# Swapping residues in an antibody against a DUF3606 protein

The target was a bacterial DUF3606 domain-containing protein. The surface covered by the binder, an antibody Fv, combined helices bearing aromatic, aliphatic and charged side chains with loop residues mostly near the N-terminus.

Target sequence: MTFHQQEKTMPDDLSNRGGQDRSRINVNEEHEVRYWTEALGVDEETLRKAVAEAGTSAEAVRTFLGKQ

Starting antibody: VH: QVQLVQSGAEVKKPGASVKVSCKGSGYTFTDYIMHWVRQAPGQRLEWIGEIAPFTGKTKYNQKFKGRVTLTVDISASTAYMELSSLRSEDTAVYYCARLTPYGSFHIWGQGTLVTVSS VL: DVVMTQSPLSLPVTPGEPASISCRSSQSLLDSEGYTSLNWYLQKPGQSPQLLIYGVSKRASGVPDRFSGSGSGTDFTLKISRVEAEDVGVYYCMQSLYSPFTFGQGTKVEIK

The two are predicted to dock like this:
Amino acid sequence: MTFHQQEKTMPDDLSNRGGQDRSRINVNEEHEVRYWTEALGVDEETLRKAVAEAGTSAEAVRTFLGKQ
Amino acid sequence: QVQLVQSGAEVKKPGASVKVSCKGSGYTFTDYIMHWVRQAPGQRLEWIGEIAPFTGKTKYNQKFKGRVTLTVDISASTAYMELSSLRSEDTAVYYCARLTPYGSFHIWGQGTLVTVSS
Amino acid sequence: DVVMTQSPLSLPVTPGEPASISCRSSQSLLDSEGYTSLNWYLQKPGQSPQLLIYGVSKRASGVPDRFSGSGSGTDFTLKISRVEAEDVGVYYCMQSLYSPFTFGQGTKVEIK
């Protein structure tokens, strides 16, 4: 029995655990860039800059975009 | 646990409007684009439109010709679909479904039957 | 609109035997980075649709490995290696590359 049950990264919804579902943004995949530009209402350049500056957490990116 | 819970069944007359709610829980509501899909009896699933909760921006299936309005209340983690000028052909089960970044609907609401009859 | 065409529309099967469902799109579903926005859903009697396969061949969480997807471009196949009683329902393919998202007609799988 392991004390540290490793959380498996599941496709989509199950990767978002810990009380609130938290998403990660992968700008190296065109379908994610297409998704997140629409979901966040920004263009690809702005999305890539936000991820580069704030990291891959969708929450961190939203916070960064709110400060621009 | 991620869930989408929809409002109850509705019976309407032609020409009326209906507003269906879809409450999301167990996830960050603003991370996921909400979609609406319907299924008339014995027919295929039909996409109605989408709304990005973070911005309120929408896209609609042109088939509905401005009869549909999608909105969100972020503070309540709830999406709404309003369909106006109802016709008997609008009798269907209406679903909300959450889109993943992979372009798939992994989480669906339980469906809301809307019946339009004279 | 992208037209999605399934065959067969009705598929009676004997439990334990394989089943195969075809889906064809009127346009290629491949994006410029190599992802193909083709999904399969099962709608069991009286239930909401549930995701089986995304990206042509990737099983959603909790989907048994008797379900497999294949295909490319415009021609796609869902296979069930051994049909079980709980697999009855209507199977839909869906494309999510182009707006509006569009579904196939459905394939009703039933025992016998």
């Amino acid at each position: 029995m392991t004390f540290h049950q490793q959380e498996k990264t599941m496709p989509d919804d199950l990767s978002n655990r810990g009380g609130q579902d938290r998403s990660r943004i992968n700008v190296n995949e065109e379908h994610e860039v297409r998704y997140w530009t629409e979901a966040l209402g920004v263009d690809e350049e702005t999305l890539r800059k936000a991820v580069a500056e704030a990291g891959t957490s969708a929450e961190a990116v939203r916070t960064f975009l709110g400060k621009q | 646990q991620v869930q989408l819970v929809q409002s109850g069944a509705e019976v309407k007359k032609p020409g009326a409007s209906v507003k269906v709610s879809c409450k999301g829980s167990g996830y960050t509501f603003t991370d996921y684009i909400m979609h609406w899909v319907r299924q008339a009896p014995g027919q295929r699933l039909e996409w109605i439109g989408e709304i990005a909760p973070f911005t309120g921006k929408t896209k609609y299936n042109q088939k509905f010709k401005g009869r549909v309005t999608l909105t969100v209340d972020i503070s309540a983690s709830t999406a709404y679909m309003e369909l106006s000028s109802l016709r008997s052909e609008d009798t269907a089960v209406y679903y909300c479904a959450r889109l993943t970044p992979y372009g798939s609907f992994h989480i669906w609401g339980q469906g809301t039957l809307v019946t339009v009859s004279s | 609109d992208v037209v999605m065409t399934q065959s067969p529309l009705s598929l009676p099967v004997t439990p334990g035997e394989p089943a195969s469902i075809s889906c064809r799109s009127s346009q290629s579903l491949l994006d410029s980075e190599g992802y193909t926005s083709l999904n399969w859903y099962l709608q069991k009697p009286g239930q909401s649709p549930q995701l089986l396969i995304y990206g042509v061949s990737k099983r959603a969480s909790g989907v048994p490995d008797r379900f497999s997807g294949s295909g490319s471009g415009t021609d796609f196949t869902l296979k069930i290696s051994r049909v079980e009683a709980e697999d009855v329902g209507v199977y839909y393919c869906m494309q999510s590359l182009y707006s509006p998202f569009t579904f196939g007609q459905g394939t009703k799988v039933e025992i016998k």

The structures and outcomes described here were all predicted by computation, and none was measured in an experiment. The prefixes H: and L: mark the antibody's heavy and light chains, each numbered sequentially, and residues without a prefix belong to the target. Each trial made one swap in the reference, meaning the best design up to that point, and was compared with it.

Trial 1. L:aspartate 31, in CDR-L1, was changed to phenylalanine. The starting antibody could not be placed reliably on the target, so the aspartate's partners were unknown. Relative to the reference, predicted binding deteriorated. The variant's placement was also uncertain, leaving no structural explanation.

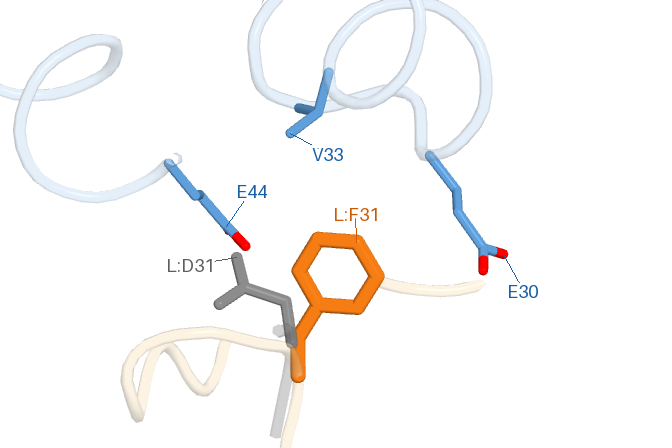
L:aspartate 31 (old side chain, gray) to phenylalanine (new, orange), with target Glu30, Val33 and Glu44 (blue) and the old binder laid onto the new pose. In every panel, a dashed line is a polar contact in that particular model; a bond that most other predictions lack is treated as absent in the text.

Trial 2. H:proline 101 to glutamate put a negative charge in CDR-H3, at a position whose contacts were unresolved. The takeaway was poorer predicted binding. No dependable complex emerged to show whether the charge or the loss of proline's ring mattered.

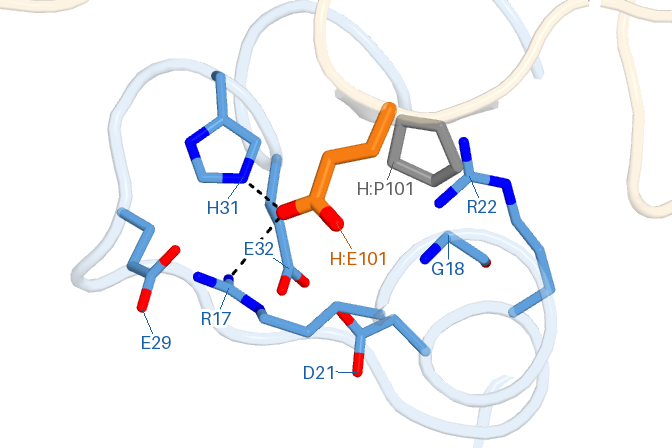
H:proline 101 to glutamate, with target residues including Arg17, Asp21, Arg22 and Glu32.

Trial 3. H:proline 101 to phenylalanine tried an aromatic side chain at the same unresolved position. Against the reference, modelled binding was weaker. The new contacts were unknown too, though both replacements removed proline's restraint on the backbone, a possible shared cause.

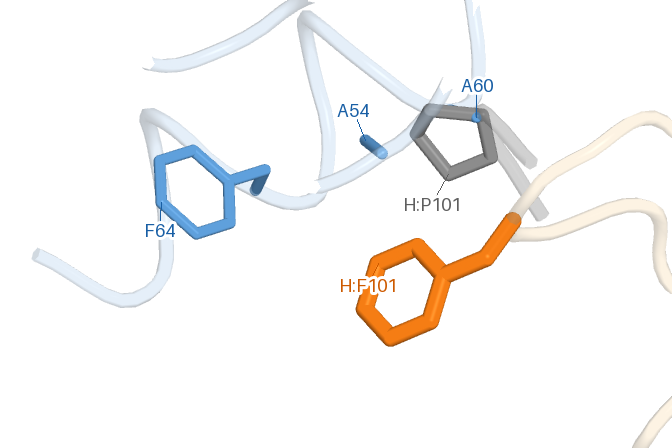
H:proline 101 to phenylalanine, with target Ala54, Ala60 and Phe64 and the old binder laid onto the new pose.

Trial 4. H:threonine 55 to tyrosine enlarged a CDR-H2 residue with no established partners. The prediction was that this swap would compromise binding. Without a trustworthy structure, the cause stayed open.

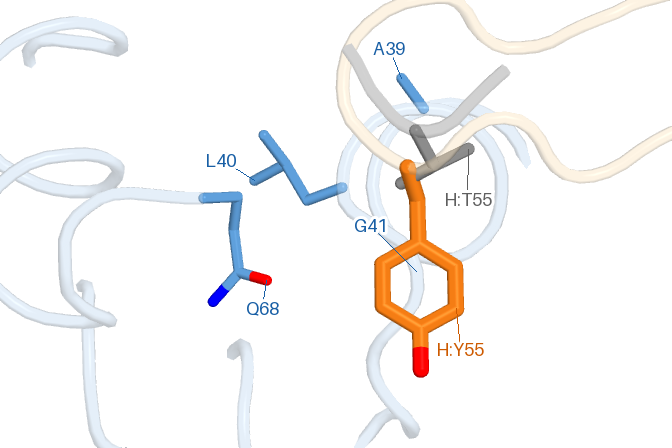
H:threonine 55 to tyrosine, with target Ala39, Leu40, Gly41 and Gln68.

Trial 5. L:serine 37 to valine made a small polar CDR-L1 residue, its contacts undetermined, hydrophobic. After the swap, computed affinity was on a par with the reference, which was retained. The binding geometry remained unclear.

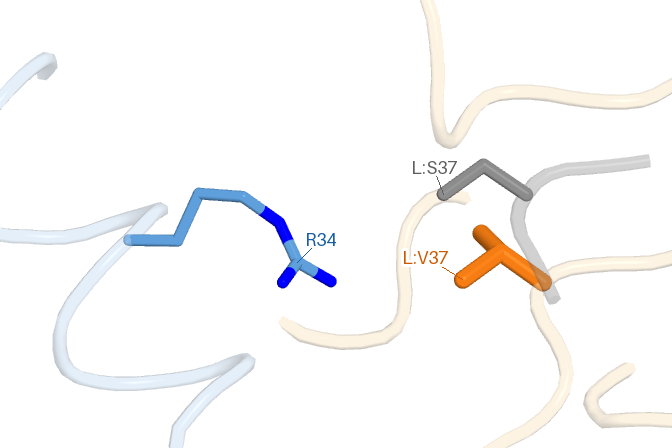
L:serine 37 to valine, with target Arg34.

Trial 6. H:isoleucine 33 to leucine moved a side-chain branch in CDR-H1, where the isoleucine's partners could not be assigned. The predicted binding outcome was a wash, and isoleucine stayed. The leucine lay against Tyr35, Glu38 and Ala39, with a backbone hydrogen bond to Tyr35. These contacts did not explain why a better-defined complex brought no advantage.

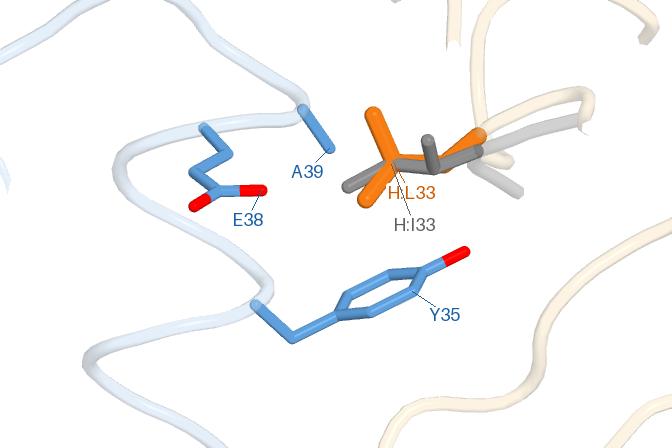
H:isoleucine 33 to leucine, with target Tyr35, Glu38 and Ala39.

Trial 7. L:serine 61 to tryptophan added bulk to a CDR-L2 position of unknown contacts. Relative to the reference, computed binding worsened. The variant was too uncertainly positioned to reveal why.

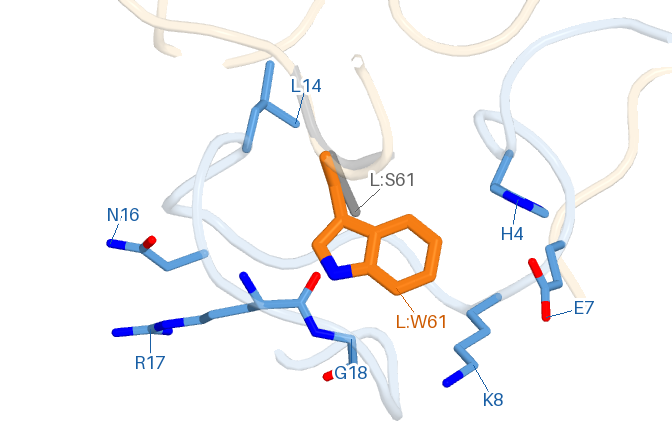
L:serine 61 to tryptophan, with target residues including His4, Glu7 and Leu14 and the old binder laid onto the new pose.

Trial 8. H:threonine 55, still without known partners, was changed to asparagine. The takeaway was that predicted binding deteriorated. No reliable contacts emerged. Asparagine and tyrosine both lack threonine's branch next to the backbone, so the loop may have preferred that shape.

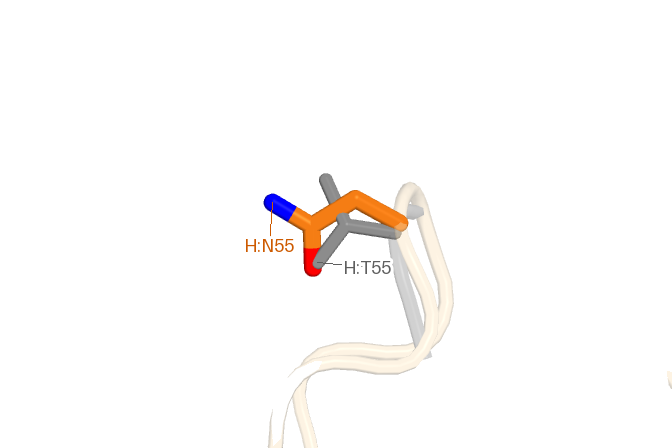
H:threonine 55 to asparagine, with the old binder laid onto the new pose and no target residue near enough to draw.

Trial 9. H:arginine 98 to lysine altered the base of CDR-H3, where contacts were likewise undefined. Against the reference, expected binding was equivalent, and arginine remained. Placement was still doubtful, but keeping the positive charge may have made the swap tolerable.

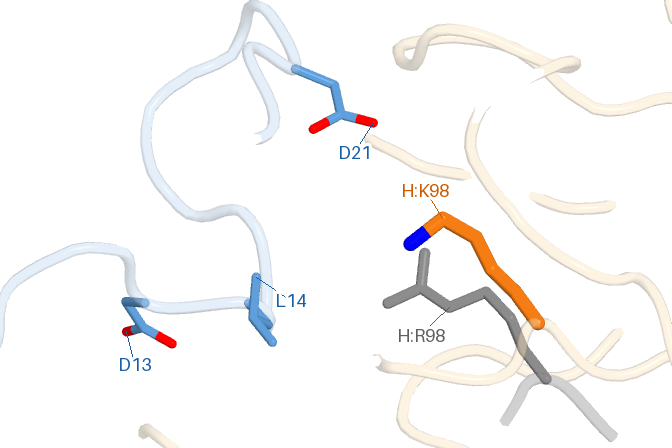
H:arginine 98 to lysine, with target Asp13, Leu14 and Asp21.

Trial 10. H:tyrosine 102 to serine removed a CDR-H3 ring that had no assignable partners. The prediction was that this swap would improve binding, and the variant became the reference. The antibody now sat in a well-defined position, with the serine just grazing His31. So light a contact suggested that the benefit came from removing an obstructive ring.

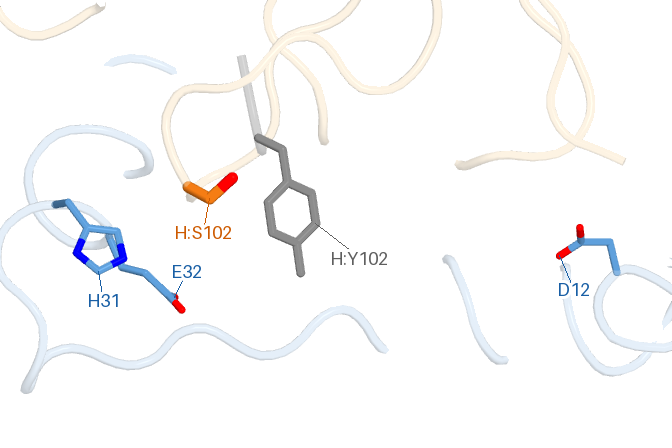
H:tyrosine 102 to serine, with target Asp12, His31 and Glu32.

Trial 11. H:threonine 28 to asparagine replaced a CDR-H1 residue that hydrogen-bonded to the backbone of Asp21. After the swap, predicted affinity matched the reference, so threonine was kept. The antibody shifted, and the asparagine only brushed Arg62, while H:His106 met Leu14 and L:Phe67 met Phe3. That packing may have offset the lost bond.

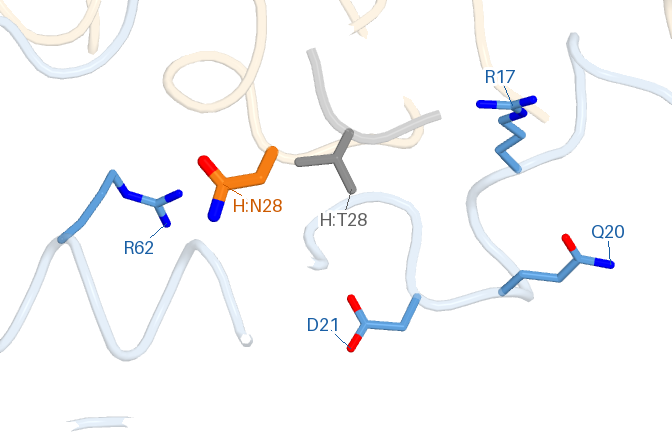
H:threonine 28 to asparagine, with target Arg17, Gln20, Asp21 and Arg62.

Trial 12. H:proline 101, now nestled against Glu32, Tyr35 and Trp36, was changed to valine. The computed binding outcome was a loss, and the antibody no longer had a dependable placement. A hydrophobic side chain of similar size was apparently no substitute for the ring.

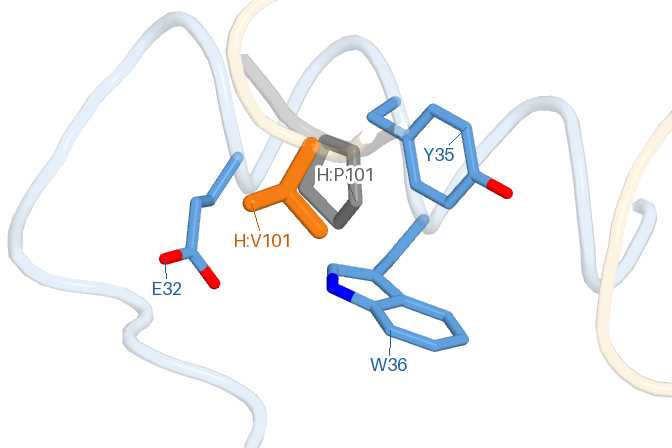
H:proline 101 to valine, with target Glu32, Tyr35 and Trp36 and the variant laid onto the earlier design's pose.

Trial 13. H:proline 101 to threonine brought a hydroxyl to the position touching Glu32, Tyr35 and Trp36. Relative to the reference, modelled binding deteriorated, and the complex again became uncertain. Since charged, aromatic, aliphatic and polar replacements had all fared worse, proline probably both shaped the loop and fitted the target's aromatic rings.

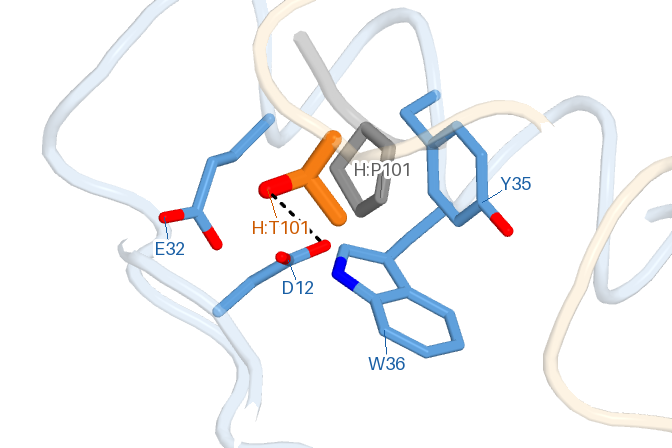
H:proline 101 to threonine, with target Asp12, Glu32, Tyr35 and Trp36.

Trial 14. H:threonine 30 to leucine lengthened a CDR-H1 side chain that scarcely reached Arg62. The takeaway was improved predicted binding, and the swap was carried forward. Leucine rested against Arg62. Elsewhere, H:Asp31 gained contact with Ser23 and L:Val63 lost contact with Phe3. Arginine has a hydrocarbon stem beneath its charged tip, and better packing along it plausibly explained the gain.

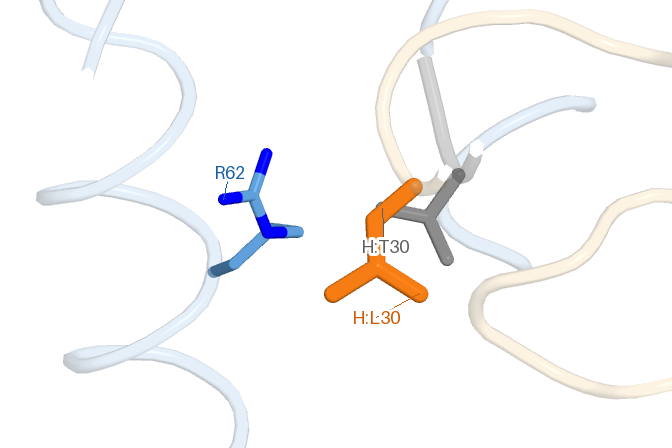
H:threonine 30 to leucine, with target Arg62.

Trial 15. H:threonine 100, a CDR-H3 residue lying against Asp13, was changed to phenylalanine. Against the reference, expected binding was weaker. The ring also lay against Asp13 and found no new partner. A large nonpolar group probably suited that carboxylate less well than a small polar one.

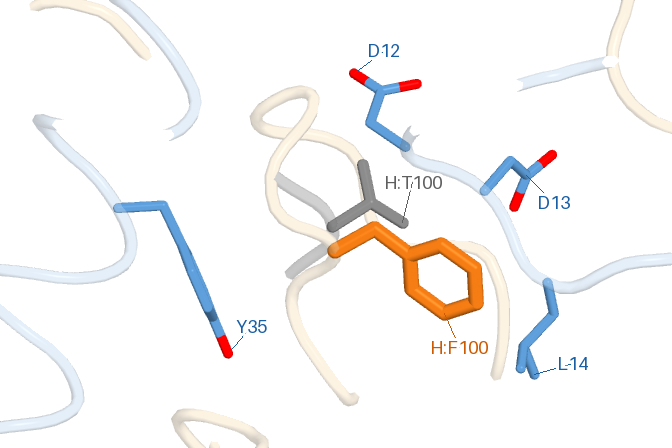
H:threonine 100 to phenylalanine, with target Asp12, Asp13, Leu14 and Tyr35.

Trial 16. L:aspartate 31 to phenylalanine was tried in the current reference, where the aspartate formed a salt bridge with Arg34. The prediction was that binding would improve, and this variant became the reference. The phenylalanine made no consistent target contact, but L:Leu97 gained a backbone hydrogen bond to Arg34, and L:Gln47 reached Thr2. The benefit may have been indirect, with Arg34 freed for another partner. The same swap had hurt in trial 1, so any such effect presumably depended on the heavy-chain swaps adopted since.

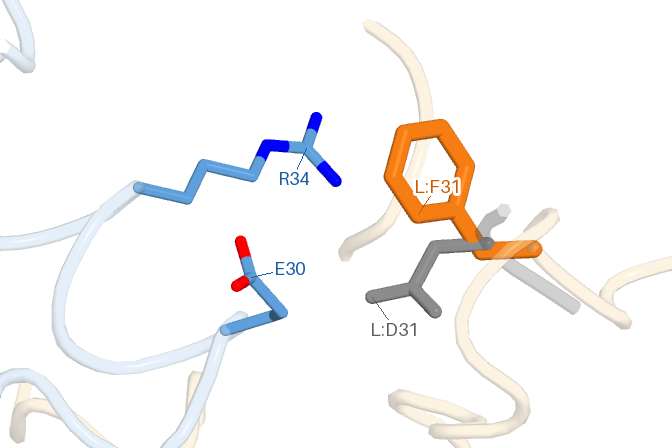
L:aspartate 31 to phenylalanine, with target Glu30 and Arg34.

Trial 17. H:leucine 30, which rested against Arg62, was changed to arginine. After the swap, the binder showed a loss in computed affinity. The arginine still touched Arg62, bringing like charges together. The antibody shifted, and H:Asp31 lost its backbone hydrogen bond to Tyr35 and its packing against Trp36. Repulsion had probably disturbed the loop.

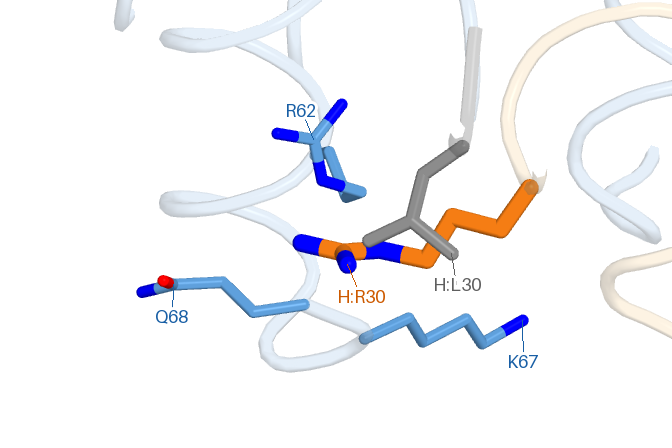
H:leucine 30 to arginine, with target Arg62, Lys67 and Gln68.

Trial 18. L:alanine 60 to valine enlarged a CDR-L2 residue with no persistent target contact. The predicted binding outcome was a wash, and alanine stayed. Valine reached Gln6 while L:Gln47 lost Thr2, changes that may have cancelled out.

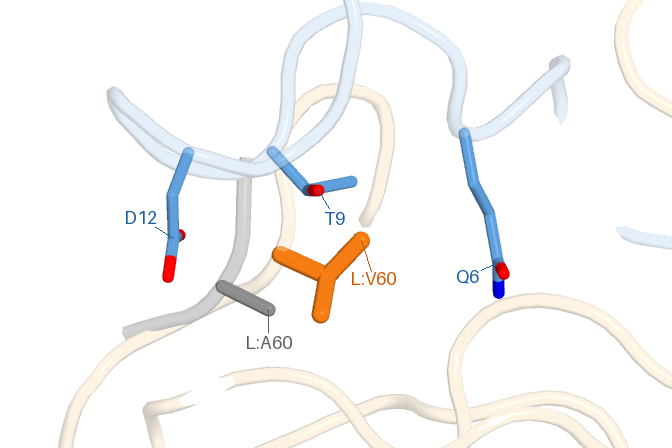
L:alanine 60 to valine, with target Gln6, Thr9 and Asp12.

The best design was the variant from trial 16, combining H:tyrosine 102 to serine, H:threonine 30 to leucine and L:aspartate 31 to phenylalanine. Its predicted binding was far better than the starting antibody's, and its interface was modelled with confidence.

Final antibody: VH: QVQLVQSGAEVKKPGASVKVSCKGSGYTFLDYIMHWVRQAPGQRLEWIGEIAPFTGKTKYNQKFKGRVTLTVDISASTAYMELSSLRSEDTAVYYCARLTPSGSFHIWGQGTLVTVSS VL: DVVMTQSPLSLPVTPGEPASISCRSSQSLLFSEGYTSLNWYLQKPGQSPQLLIYGVSKRASGVPDRFSGSGSGTDFTLKISRVEAEDVGVYYCMQSLYSPFTFGQGTKVEIK

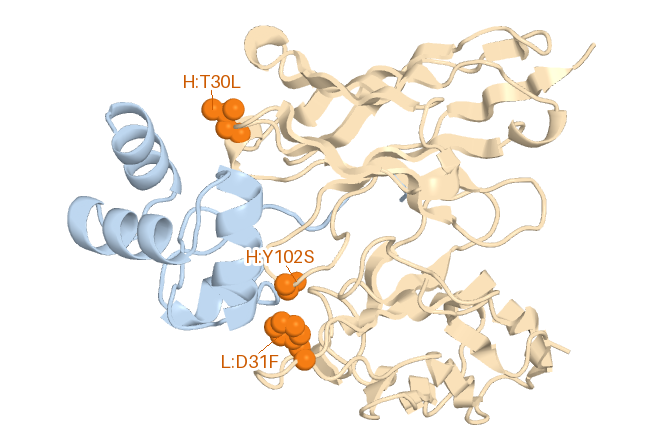
The whole final complex, with the target pale blue, the binder pale orange and the side chains that differ from the start as orange spheres.

The predictions favored an interface centered on the helical patch around Tyr35 and Trp36. H:Pro101 fitted against both rings and Glu32, while aliphatic H:Ile33 and H:Leu99 covered Tyr35. H:Asp31 and H:Ile33 added backbone hydrogen bonds to that tyrosine. Arg62 was met by hydrophobic packing from H:Leu30 and H:Phe54 and a salt bridge from H:Asp31. H:Lys59 paired with Glu38, despite the like charge of H:Glu50 nearby, and L:Leu97 made a backbone hydrogen bond to Arg34. Several of these positions were never varied, so their roles rested on modelled contacts alone.

Among the side chains tried, the predictions favored proline at H:101, small serine at H:102, leucine at H:30, and threonine at H:55 and H:100. Phenylalanine at L:31 was favored only once the heavy-chain swaps were in place. The changes they disfavored were replacing H:Pro101, placing aromatic bulk at H:100, H:102 or L:61, and setting a positive charge at H:30 beside Arg62.